Engineer: The target is a GGDEF domain-containing protein from Exiguobacterium: MPNRRNFYERAGQAILEQDSVTVVVVDLDGFKSINDTYGHQIGDAFLIHLAQLLERTVKPPGFAARVGGDEFFLLLPNQTPDQLHRFAASLLETFQENPFILAEELIEIRTSIGLSYSPDHGISLDTLIHHADQAMYHIKYNGKNGYRIHDTLDSIQRPSEGGTR

The starting minibinder is: SKEEEIQLLKDRLELAQEQFAEALDALIKYNPEEGGKALKQILKTIDHYGKVVAKLIRQIEEVKAQ

Folding the sequences together gives this model.
Amino acid sequence: MPNRRNFYERAGQAILEQDSVTVVVVDLDGFKSINDTYGHQIGDAFLIHLAQLLERTVKPPGFAARVGGDEFFLLLPNQTPDQLHRFAASLLETFQENPFILAEELIEIRTSIGLSYSPDHGISLDTLIHHADQAMYHIKYNGKNGYRIHDTLDSIQRPSEGGTR
Amino acid sequence: SKEEEIQLLKDRLELAQEQFAEALDALIKYNPEEGGKALKQILKTIDHYGKVVAKLIRQIEEVKAQ
Repeated sequence: MPNRRNFYERAGQAILEQDSVTVVVVDLDGFKSINDTYGHQIGDAFLIHLAQLLERTVKPPGFAARVGGDEFFLLLPNQTPDQLHRFAASLLETFQENPFILAEELIEIRTSIGLSYSPDHGISLDTLIHHADQAMYHIKYNGKNGYRIHDTLDSIQRPSEGGTR
Repeated sequence: SKEEEIQLLKDRLELAQEQFAEALDALIKYNPEEGGKALKQILKTIDHYGKVVAKLIRQIEEVKAQ
């Protein structure tokens, strides 16, 4: 699986060559708890399982990269917003259908997923990553195990709708 | 689209069928000296993916019937 450097090289080239690209940030929910409960050897096997799922799910010319211990980036060229909603929903279903199986347990794959696409959410790789990361953190702090496509209004502070009176 | 939804379901079905087939092969090759945990894991994998395959087949037929 590509690393962080390989992602930046290939995704940077894709931005120059394609009409639109999507950056997807995938953060594994509760990975520390998996290590604490089962030890690092099982935790490493869990990450390998997740990486293999991503590689089998993301079709060329798209690709997946592992950029941190429990964090992955995907690049998806030339997707419509409707295709991104379907992709993200199908990815979460794939995770649900492919738990990490131990002799006595099924360990669920739960992830917080953020998506951003050019040109609507930015034209540079760094901006797209930042916006996808913001969308992912929104999921992480609002129930986890879901996806969010960056909303341009997320970059503009909005009055709280759940405020007082 | 309907066609895109069916294709996504077929991709997920293919993954599940591969896992089911691998688990069946592991059962056929199972060596009792590997211990009871290995057998339990193989049987659990077969049960899990058998259910997933059945579910995905039903989902594909449901979408086709829409």

Analyst: Every structure and outcome here is a computed prediction, not a laboratory measurement.

Engineer: The first mutant makes the binder changes R12K, T45V and L56K. R12 forms salt bridges with target E93 and E97, T45 touches target I101, and L56 rests against E97. Which way does affinity move?

Analyst: Sharply downward in the prediction, with no reliable binding pose. Lysine may not reproduce arginine's two bridges, but any of the three changes could contribute.

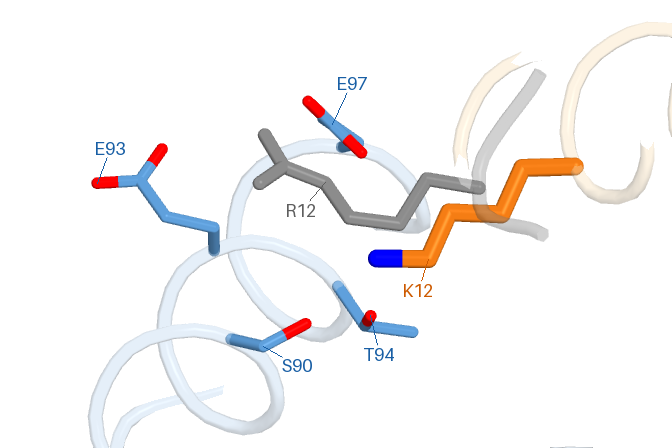
R12K overlaid on the earlier pose near target E93 and E97, with the old side chain gray, the new orange and target residues blue. Only one of the repeated predictions is pictured each time, with dashes for its possible hydrogen bonds; the discussion ignores those that don't recur across predictions.

Engineer: Binder L8 packs against target R86 and S90, and E18 pairs with target R56. Would L8Y with E18W bind weaker or stronger than the starting design?

Analyst: Much weaker, the prediction suggests, and its placement is uncertain. Tryptophan cannot form the salt bridge, and either ring may be too bulky.

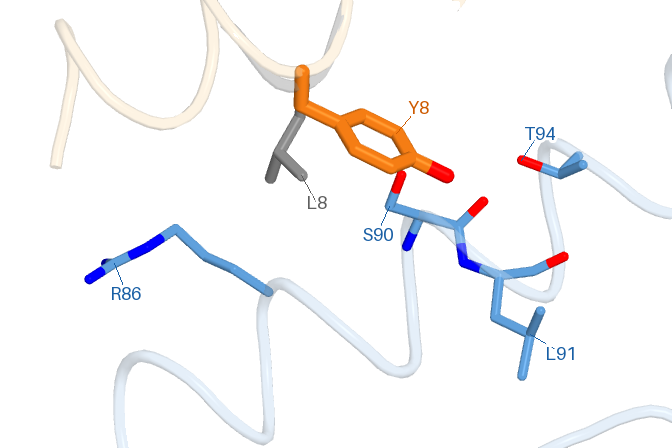
L8Y overlaid on the earlier pose near target R86 and S90.

Engineer: L15 touches target R56. Q41 hydrogen-bonds to the backbone of target I101 and touches L102 and A103, while binder T45 meets I101. After L15E, Q41V and T45Y, is binding more or less avid?

Analyst: Less avid, as modelled. E15 bridges to target R56 while binder E18 loses that bridge, suggesting competition. V41 keeps only target A103, and Y45 still meets I101. A new bridge from binder K55 to target E97 apparently doesn't compensate.

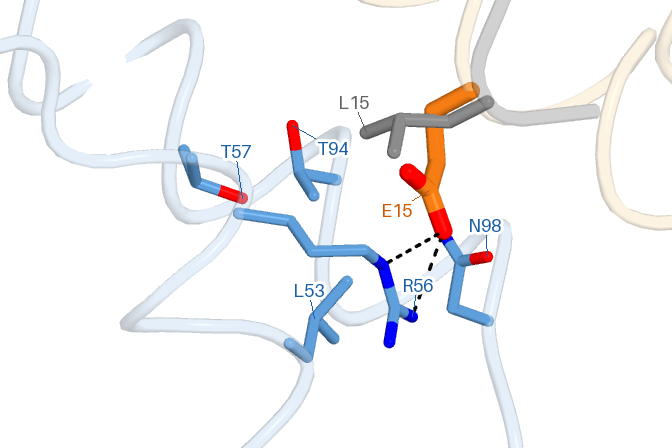
L15E beside target R56 and N98.

Engineer: Is binding lost with L8D alone, replacing the leucine against target R86 and S90?

Analyst: Yes, predicted binding declines steeply, leaving no dependable pose. In this design, a charge near the arginine seems a poor substitute for leucine's packing.

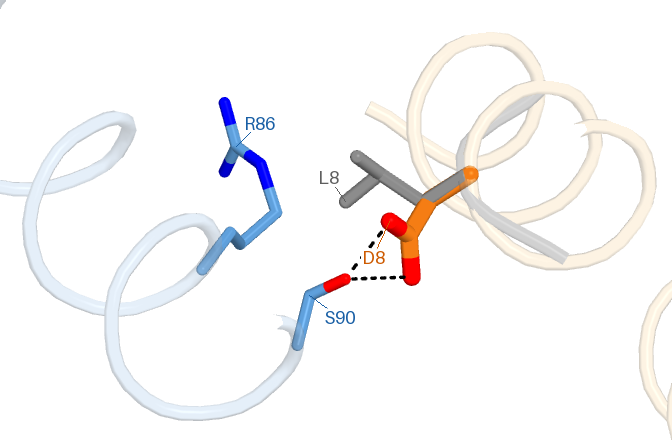
L8D beside target R86 and S90.

Engineer: Where does affinity go with L15F, E18D and Q41E? The first two positions contact target R56, and the third holds the target's I101 backbone.

Analyst: Far downward, with no convincing modelled complex. If Q41 donates its hydrogen bond, glutamate cannot take over, though that change isn't isolated.

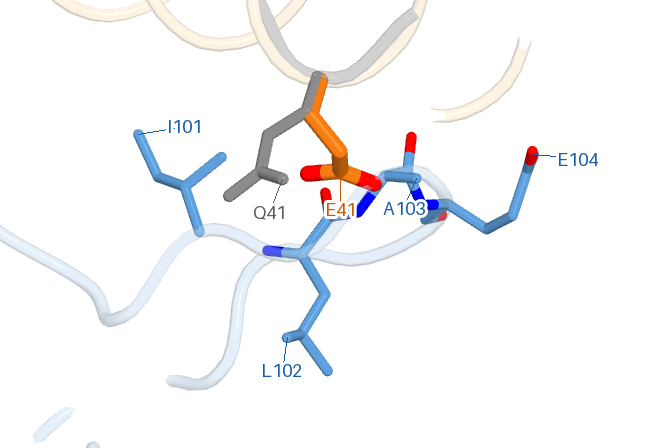
Q41E overlaid on the earlier pose near target I101 to E104.

Engineer: At those same positions, would L15M, E18F and Q41E bind weaker or stronger?

Analyst: Much weaker is the expectation, again without a settled pose. Q41E is a shared suspect, but phenylalanine also removes the charge facing target R56.

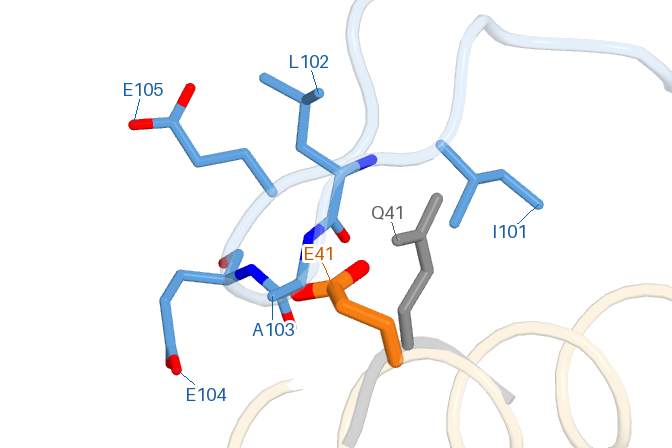
Q41E overlaid on the earlier pose near target I101 to E105.

Engineer: D11 grazes target K59, R12 bridges to target E93 and E97, and L15 meets target R56. Do D11W, R12Q and L15M make binding more or less avid?

Analyst: Far less avid in the prediction, which cannot place the binder reliably. Losing the positive charge between two glutamates is one plausible cause.

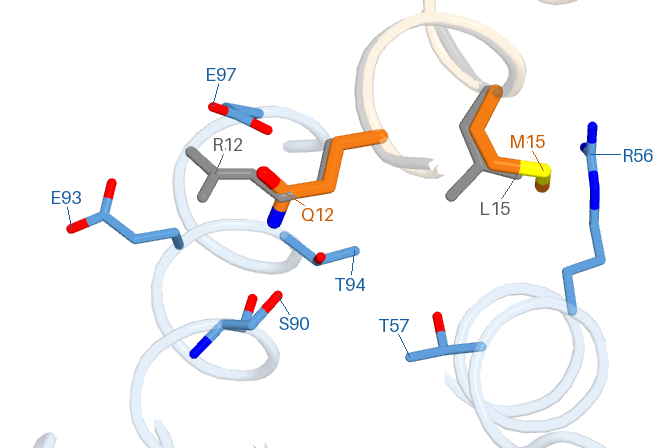
R12Q and L15M overlaid on the earlier pose near target R56, E93 and E97.

Engineer: Is binding lost with E18Y, K44L and V52K? E18 pairs with target R56, and V52 touches target E97. K44 lies along target I101, E105 and L106, hydrogen-bonding to E104's backbone.

Analyst: Yes, computed binding drops heavily, and no clear pose emerges. The replacements cannot make that salt bridge or lysine's hydrogen bond, which may explain it.

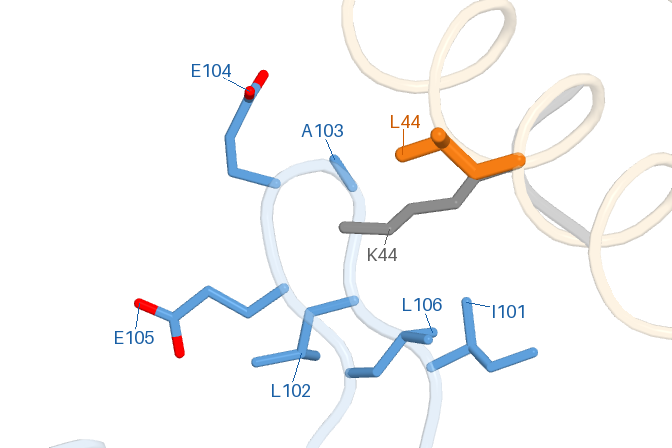
K44L overlaid on the earlier pose near target I101 to L106.

Engineer: Next come R12L, Q41N and K55E. R12 holds target E93 and E97, Q41 holds target I101, and K55 has no steady partner. Which way does affinity move?

Analyst: Steeply downward, by prediction, with no trustworthy pose. The binder loses two positive charges and adds a negative one near an acidic patch, which probably hurts. Asparagine may also be too short.

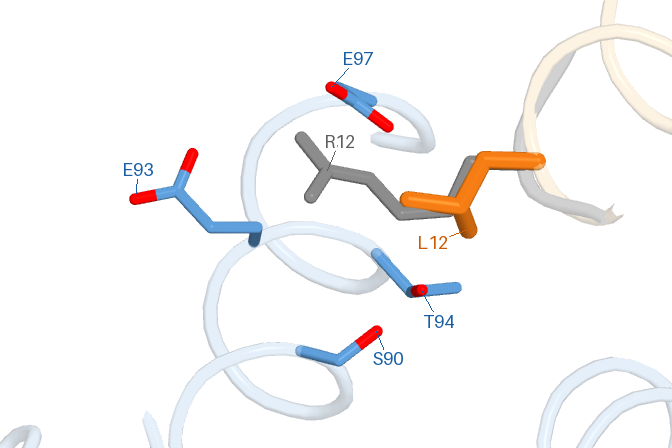
R12L overlaid on the earlier pose near target E93 and E97.

Engineer: V52 sits against target E97. Would V52R alone be weaker or stronger?

Analyst: Much weaker, most likely, and the prediction finds no firm arrangement. Despite the favorable charge, arginine may not fit where compact valine does. The starting design remains the best design so far.

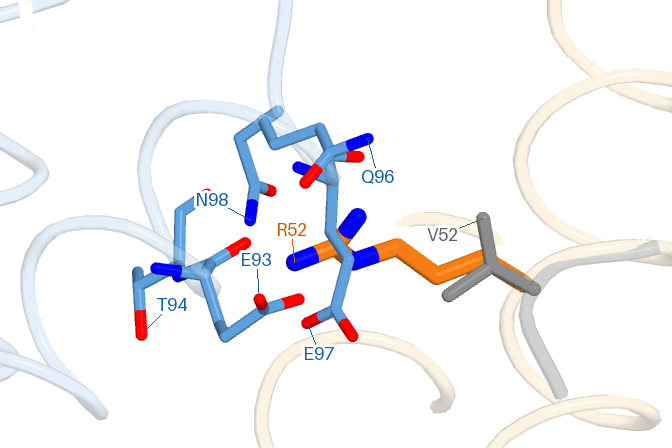
V52R overlaid on the earlier pose near target E93 and E97.

Engineer: K40 pairs with target E104, and Q41 contacts target I101 through A103. After K40W and Q41M, is binding more or less avid?

Analyst: Far more avid, as predicted, so both carry forward. M41 packs against target I101 and A103, while W40 has no steady contact. Binder L15 gains target N98 and K55 bridges to target E97, though binder H48 leaves I101. Methionine plausibly suits this nonpolar patch, but neither change is tested alone.

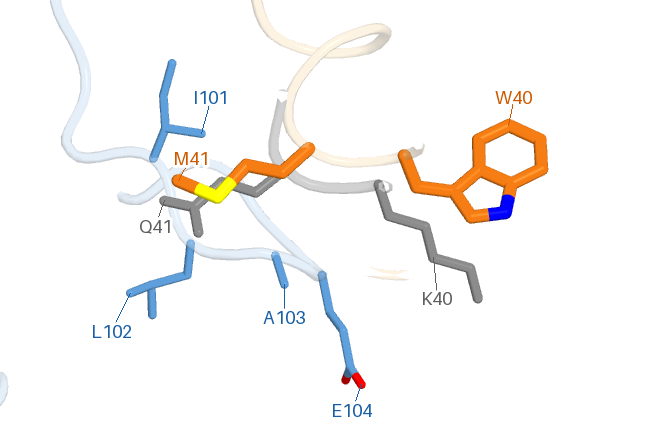
Q41M and K40W with target I101 to E104.

Engineer: On that new design, is binding lost with Y49W? The tyrosine hydrogen-bonds to target N98.

Analyst: Yes, modelled binding falls sharply, and the pose becomes uncertain. Tryptophan is larger and lacks the hydroxyl, so it probably cannot preserve that bond.

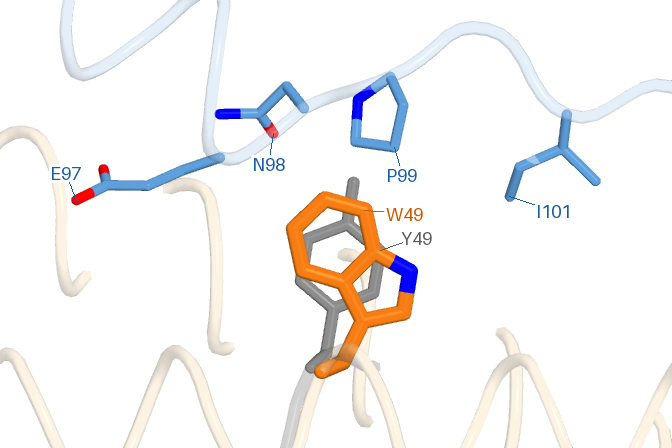
Y49W beside target E97, N98 and P99.

Engineer: Where does affinity move with E14D, Q19Y and L56R? E14 and Q19 only brush target R56 and N98, respectively, while L56 rests on target E97.

Analyst: Far downward in the prediction, without a credible pose. Both mutants that put a positive charge at binder position 56 fare badly, hinting that leucine's packing matters, but both carry other changes.

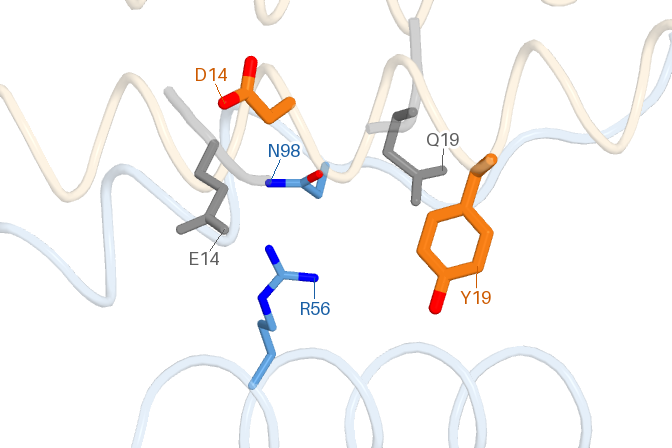
Q19Y and E14D overlaid on the earlier pose near target R56 and N98.

Engineer: Binder A26 has no steady target contact. Would A26R be weaker or stronger than the best design so far?

Analyst: Stronger, the prediction says, and it is kept. R26 has no steady partner either. Binder M41 gains target L106, but the contacts don't clearly explain the improvement.

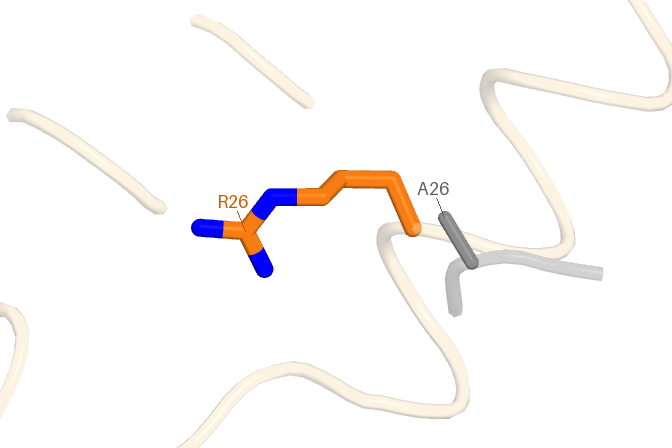
A26R, with no target residue close enough to draw.

Engineer: Now add A23N, T45V and K55R. A23 has no steady contact, T45 now just skims target I101 and L106, and K55 bridges to target E93 and E97. More or less avid?

Analyst: More avid, as computed, and all three carry forward. V45 packs against target I101, R55 bridges only to target E97, and N23 has no steady partner. Swapping threonine's hydroxyl for a methyl may suit the isoleucine, though T45V also appears in the unsuccessful first mutant and is never isolated.

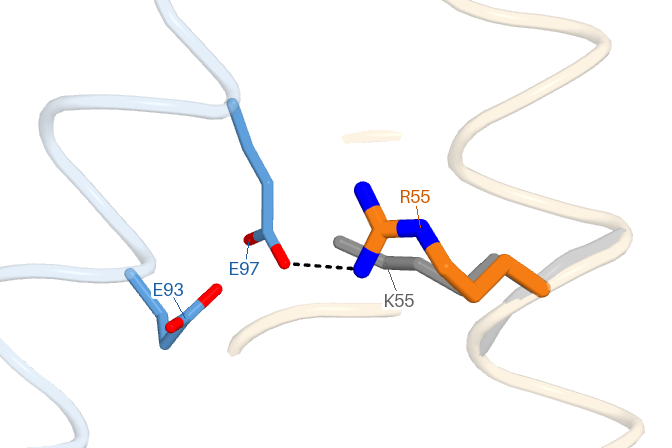
K55R beside target E93 and E97.

Engineer: Is binding lost on adding L8D, G50S and A54S? L8 still touches target R86 and S90, and the other two lack steady contacts.

Analyst: No, predicted binding is roughly preserved, though the changes aren't kept. D8 hydrogen-bonds to target S90, binder D11 bridges to target K59, and binder R12 loses its bridge to target E93. Since L8D alone is so damaging in the starting design, the improved interface or the serines may cushion it here.

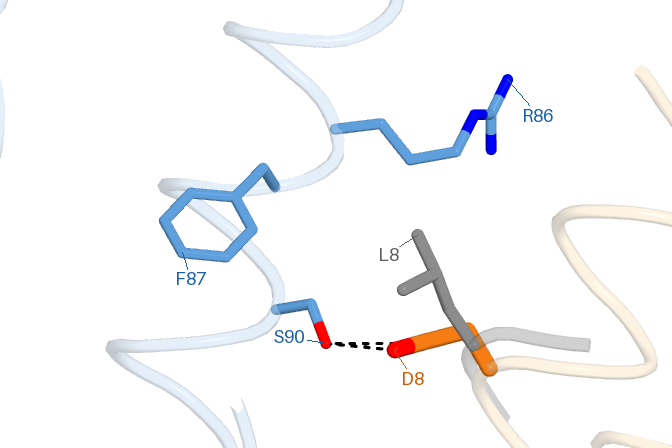
L8D beside target R86, F87 and S90.

Engineer: Which way does affinity move with L8Y, D11W and E18D? L8 meets target R86 and S90, D11 grazes target K59, and E18 pairs with target R56.

Analyst: Sharply downward, as modelled. Yet Y8 keeps leucine's partners and adds target F87, W11 packs against K59, and D18 retains the bridge. These contacts don't explain the loss.

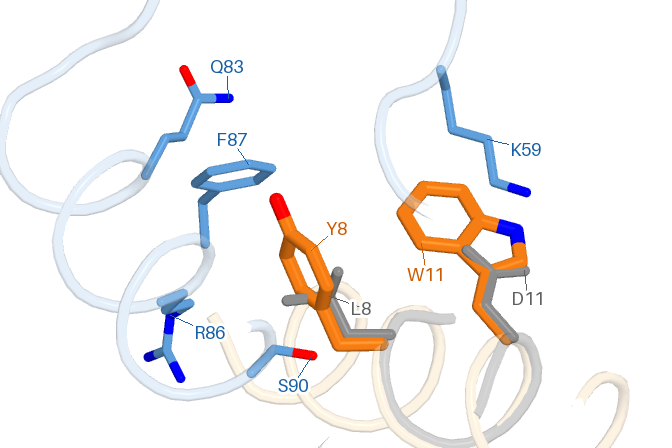
L8Y and D11W beside target K59, R86, F87 and S90.

Engineer: Which design is best overall?

Analyst: The one carrying A23N, A26R, K40W, Q41M, T45V and K55R, predicted to bind far better than the start, with a confidently modelled interface: SKEEEIQLLKDRLELAQEQFAENLDRLIKYNPEEGGKALWMILKVIDHYGKVVARLIRQIEEVKAQ

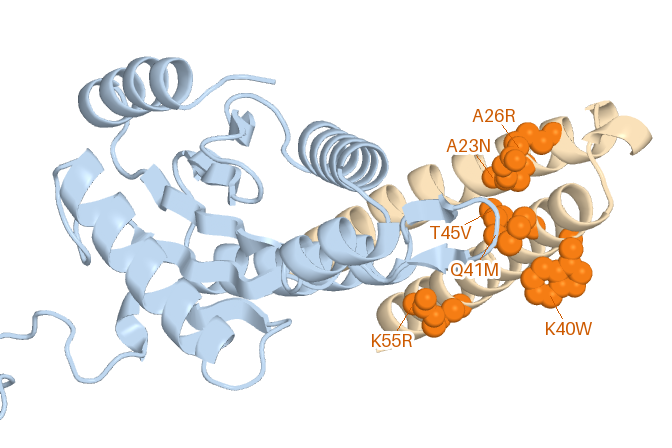
The final complex, with the target pale blue, the binder pale orange and side chains that differ from the start as orange spheres.

Engineer: What does this target want from a binder?

Analyst: The predictions favor complementary charges along the target's helices: binder E4 against target R86, E18 against target R56, R12 against target E93 and E97, and R55 against E97. Beside these pairs, the binder's aliphatic L8, L15 and V52 supply packing.

Along the target's stretch from E97 to L106, they favor nonpolar side chains at binder positions 41 and 45, with methionine by target A103 and valine on I101. Around them, binder H48 and Y49 hydrogen-bond to the target's E97 backbone and N98, respectively, while binder K37 pairs with target E104 and K44 lies against target L106.

They disfavor arginine at binder position 52 and tryptophan at 49, and tolerate aspartate at 8 in only one of two settings. Every mutant replacing binder R12, L15, E18 or L56, or putting tyrosine at 8, also fares worse, although always alongside other changes.